The target is a 4Fe-4S ferredoxin-type domain-containing protein from Desulfovibrionaceae, and the binder is a helical minibinder of 74 residues.

Target sequence: MSRYMIESVPEKCKACRRCEIACIAAHHGLTFKEALKKRDELVARVHVVKSGSVKSPISCRQCENAPCARICPTGALQQDDGIVTMNAQICSGCQLCIMACPYGAISLESIGLPSATSETMAQKSMRSVAVRCDLCKDWMKREGKSVPACVEACPVHARSVVQIG

Starting binder sequence: HMYMARRYIRRFRRRIAMLVNNPSLSHDELIREAIRASLELLRLVRHNRRYARIAIIAPSEAMGDVRAAARRRQ

The site on the target comprises helical residues A69, R70, I71, L96, M99 and A100 and loop residues C72, P73, T74, G75, S92 and C94. The binder faces it with helices 2 and 3. All structures, and the effects of all mutations, are computational predictions rather than measurements. Each mutant is built on and compared with the current lead, initially the starting binder.

P59V/R67T alters two helix 3 residues: P59 contacts target I71, while R67 lies against target P73 and hydrogen-bonds to the backbone of R70 and C72. Predicted binding is reduced. V59 and T67 still touch I71 and P73, respectively, but the hydrogen bonds disappear, and binder I56 loses target I71 and M99. Threonine is probably too short to reach that backbone, although the two mutations are not separated.

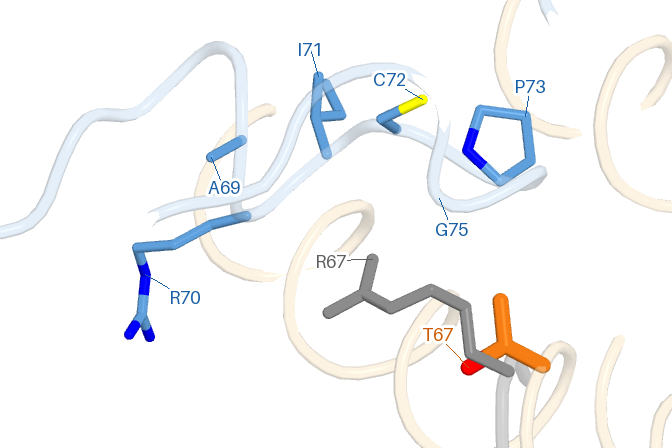
R67T near target R70, C72 and P73, with the old side chain in gray, the new one in orange and target residues in blue. The close-ups each come from a single predicted structure, whose polar contacts are dashed; the discussion ignores those that don't recur across predictions.

L39K/E61R replaces a helix 2 leucine that contacts target L96 and M99, and a helix 3 glutamate that grazes target R70. The mutant ranks far lower. K39 trades the nonpolar contacts for a hydrogen bond to the target C94 backbone, R61 has no persistent partner, and binder I56 loses M99. Placing a charge beside this hydrophobic patch may cost more than the hydrogen bond returns.

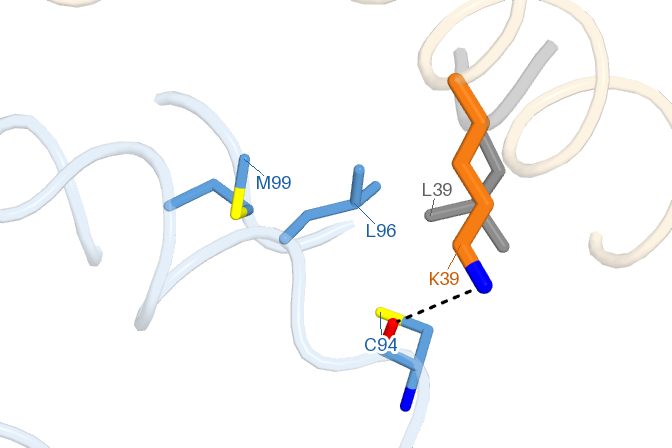
L39K beside target C94, L96 and M99.

In L42R/I56V, the original helix 2 leucine touches target M99, and the helix 3 isoleucine touches target I71, M99 and A100. Predicted binding is essentially unchanged, and the current lead is kept. R42 still meets M99, plausibly through its aliphatic stem, and V56 retains M99 and A100 but not I71. Binder L39 loses M99 while binder S60 gains target R70, so the gains and losses may balance.

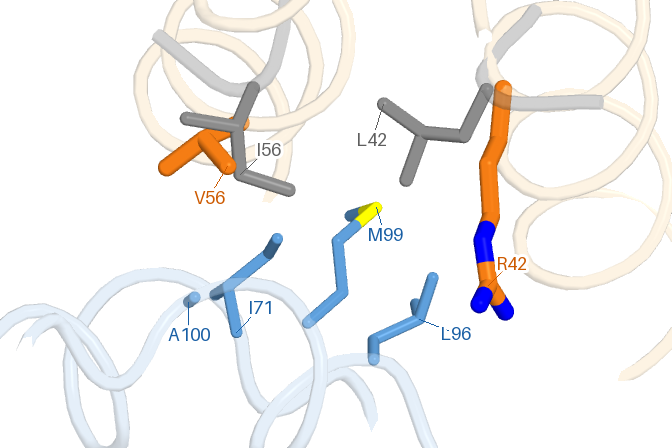
I56V and L42R with target I71, L96, M99 and A100.

L39K/S60M changes the leucine that rests on target L96 and M99, together with a helix 3 serine in marginal contact with target R70 and I71. It comes out far behind in the prediction. The binder shifts, and neither new residue engages the target consistently. Binder I56 loses I71 and M99, and binder R67 loses its hydrogen bond to R70. Lost nonpolar packing at 39, added bulk at 60, or both could be responsible.

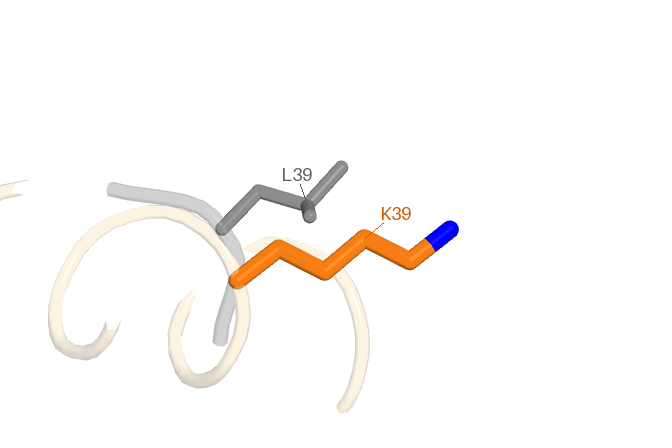
L39K, with the earlier binder superposed on the new pose and no target residue near enough to draw.

L44K/I57E puts charges in place of hydrophobic residues on helices 2 and 3, neither of which has a stable target contact. Predicted binding is improved, and this mutant becomes the current lead. E57 forms a salt bridge with target R70, and binder S60 now rests against the same arginine, while K44 remains unengaged. The new charge pair is the likeliest explanation, though a contribution from L44K cannot be excluded.

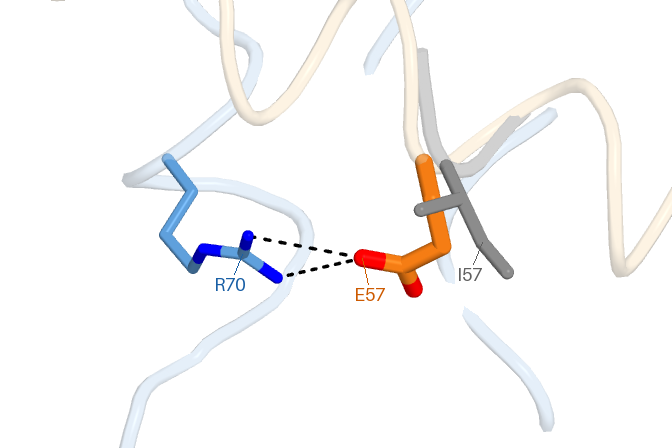
I57E next to target R70.

I56A/M63I changes two helix 3 residues that share target I71, with I56 also touching target M99 and A100, and M63 touching target P73. The mutant scores far below the current lead. No reliable binding mode emerges, so new contacts cannot be assigned. Alanine removes much of the nonpolar surface at 56, and branched isoleucine may lack the reach of methionine at 63.

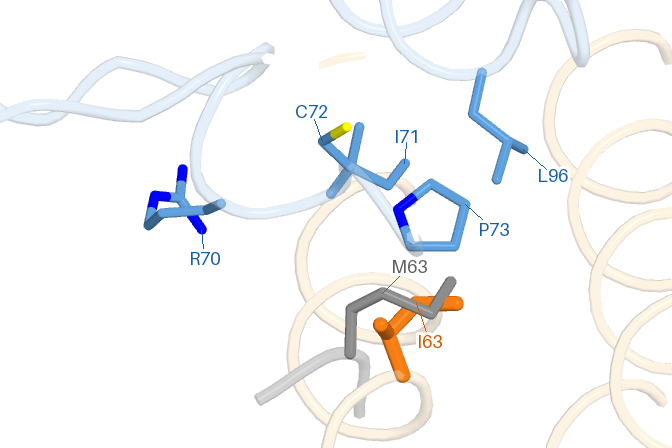
M63I among target R70, I71, C72, P73 and L96.

I56T/E61L replaces the isoleucine that spans target I71, M99 and A100, and the glutamate that skims target R70. It underperforms greatly in silico. T56 keeps only A100, and L61 makes no lasting contact. Threonine is close in size to the valine tolerated earlier, which suggests that its hydroxyl suits this nonpolar surface poorly, although the accompanying mutations differ.

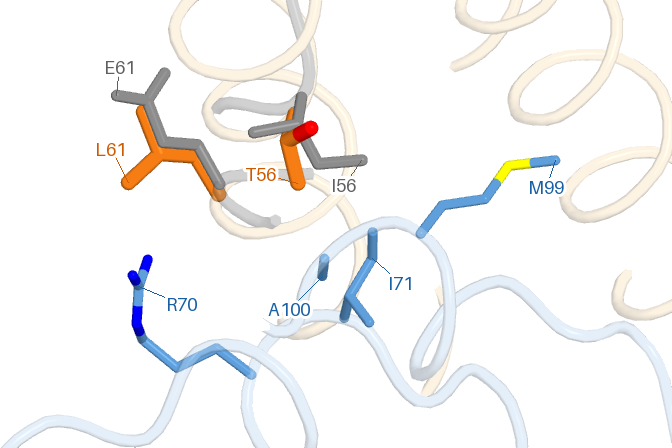
I56T and E61L with target R70, I71, M99 and A100.

I56L/R67M exchanges the same isoleucine for its isomer and replaces the arginine that touches target P73 and bonds to the R70 and C72 backbone. Predicted binding is sharply reduced, and the binder cannot be placed with confidence. The methionine side chain cannot donate those hydrogen bonds, and the different branching of leucine may also fit less well at 56.

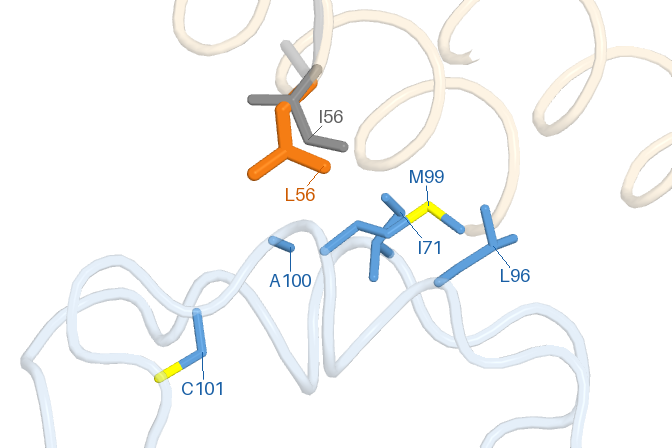
I56L, superposed on the earlier pose, with target I71, L96, M99, A100 and C101.

A52F/P59I alters helix 3 at an alanine with no regular target contact and at the proline touching target I71. The mutant outperforms the current lead in silico and takes its place. F52 reaches target M99 and I59 maintains the I71 contact, while binder L39 loosens from target L96 and M99. The aromatic ring may add useful nonpolar packing, and removing proline may steady the helix, but their shares are unresolved.

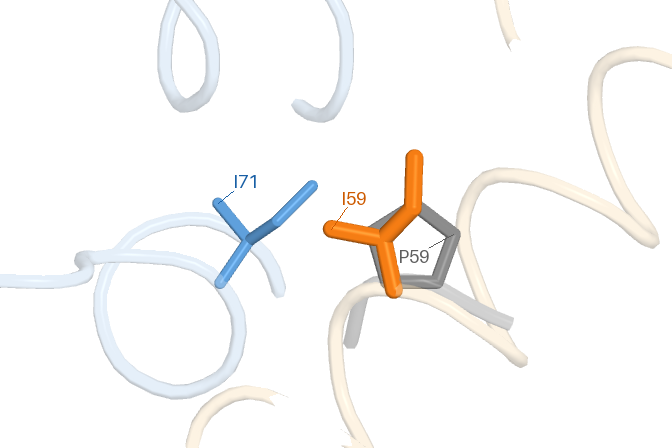
P59I beside target I71.

K44L/G64K restores the starting leucine on helix 2 and replaces a helix 3 glycine, at positions that do not consistently touch the target. It ranks about level with the current lead and is not carried forward. Neither L44 nor K64 gains a contact. This apparent indifference at 44 supports I57E as the source of the gain from L44K/I57E.

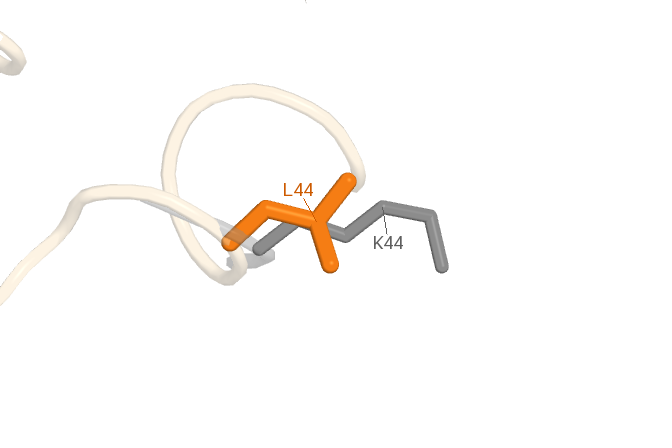
K44L, with no target residue near enough to draw.

L39V/S60R shortens the leucine that now only brushes target C94, L96 and M99, and enlarges the serine lying against target R70 and I71. The mutant ranks far lower and has no dependable modelled placement. An arginine at 60 could crowd the interface and repel R70, while valine may cover the nonpolar patch less well.

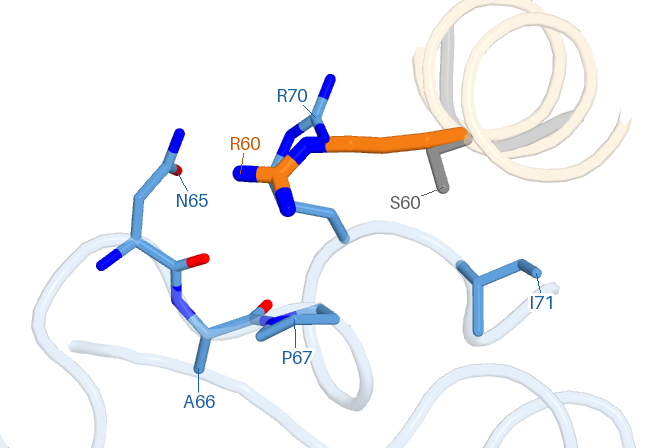
S60R, superposed on the earlier pose, with target N65, A66, P67, R70 and I71.

I56F/R67H introduces rings in place of the isoleucine contacting target I71, M99 and A100 and the arginine contacting target R70, C72 and P73. It falls far behind in the prediction, and its position on the target is uncertain. Phenylalanine may be too bulky at 56, and histidine is probably too short to reproduce the backbone hydrogen bonds of arginine.

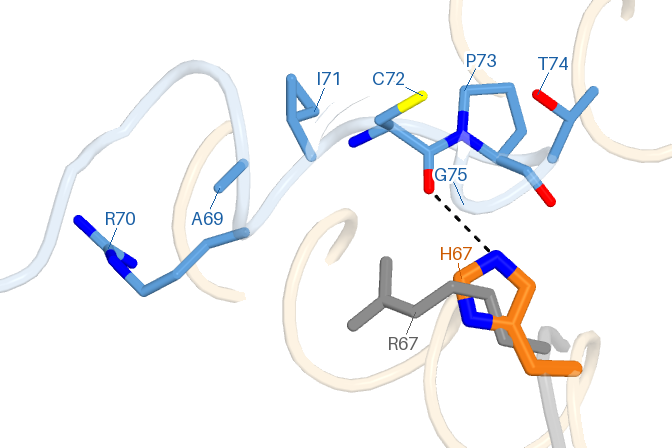
R67H alongside target residues A69 through G75.

In S38L/M63I, the original helix 2 serine sits against target L96, and the methionine bridges target I71 and P73. Predicted binding is greatly reduced, with no well-defined complex. Both mutants containing M63I behave this way, which suggests a need for the long, flexible methionine. However, M63I never appears alone, and leucine at 38 could itself crowd L96.

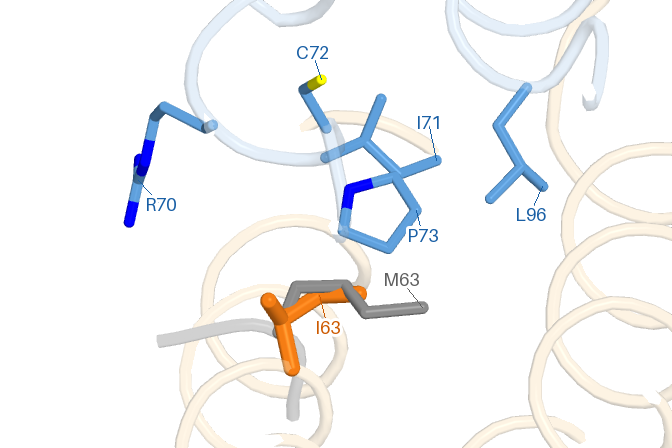
M63I with target R70, I71, C72, P73 and L96.

R10K/S60A changes a helix 1 arginine without a stable target contact and the serine adjoining target R70 and I71. The mutant scores about the same as the current lead, which is retained. K10 stays unengaged and A60 preserves both contacts, suggesting that small size matters more at 60 than the hydroxyl does.

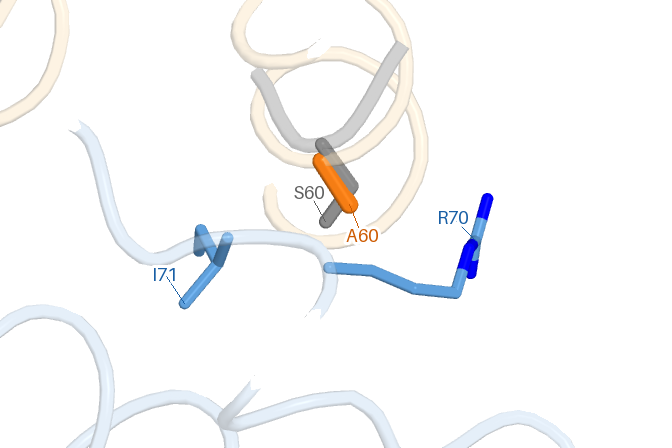
S60A beside target R70 and I71.

L39I/L42V substitutes two helix 2 leucines, the first lightly touching target C94, L96 and M99 and the second resting on M99. It underperforms in silico. I39 and V42 make the same contacts as their predecessors, so the contacts do not explain the decline. The lower helix propensity of β-branched residues is one possibility.

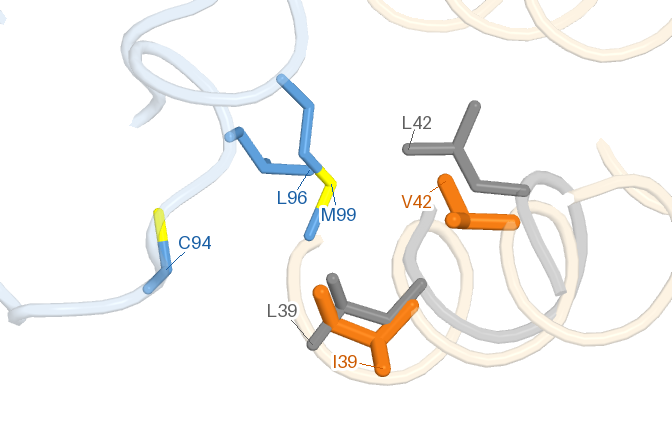
L39I and L42V with target C94, L96 and M99.

A34V/L39K changes a helix 2 alanine that has no persistent target partner and the leucine grazing target C94, L96 and M99. The mutant ranks lower. K39 hydrogen-bonds to the C94 backbone and lies along L96 and M99. Binder I35, F52 and I56 gain target L96, A100 and P67, respectively, but binder I31 loses P73, and both F52 and I56 lose M99. The lysine thus seems to be accommodated at the expense of packing elsewhere, although A34V may contribute.

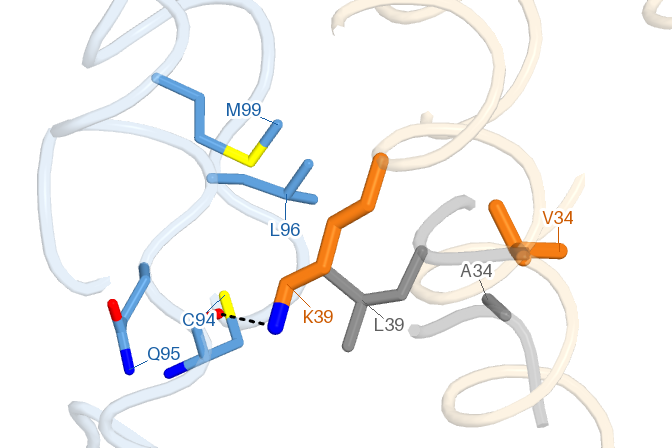
L39K and A34V with target C94, Q95, L96 and M99.

The best design of the series carries L44K/A52F/I57E/P59I and ranks far above the starting binder in the prediction.

Final binder sequence: HMYMARRYIRRFRRRIAMLVNNPSLSHDELIREAIRASLELLRKVRHNRRYFRIAIEAISEAMGDVRAAARRRQ

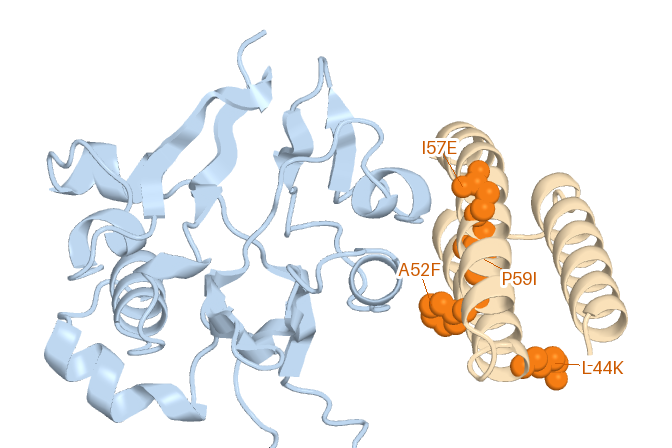
The final complex, with the target in pale blue, the binder in pale orange and side chains that differ from the start as orange spheres.

The predictions favor a binder that covers the nonpolar surface of this site and adds polar contacts around target R70. On helix 2, I31 and I35 meet target P73, with I35 also touching C94, while S38 meets L96 and L42 meets M99. On helix 3, F52 covers target M99, I59 meets I71, and M63 spans I71 and P73. Between them, position 56 appears to need a nonpolar, β-branched side chain: isoleucine reaches target I71, M99 and A100, and valine is tolerated alongside L42R. The favored polar residues are glutamate at 57, paired with target R70, and arginine at 67, hydrogen-bonded to the backbone of target R70 and C72. Binder position 60 is best kept small and position 39 as leucine, whereas 10, 44 and 64 tolerate the substitutions tried.

Because the mutations come in pairs, individual penalties remain inferences. With that limit, the predictions argue against lysine or β-branched residues at 39, against alanine, threonine, leucine or phenylalanine at 56, against bulky side chains at 38 or 60, and against shorter replacements for M63 or R67.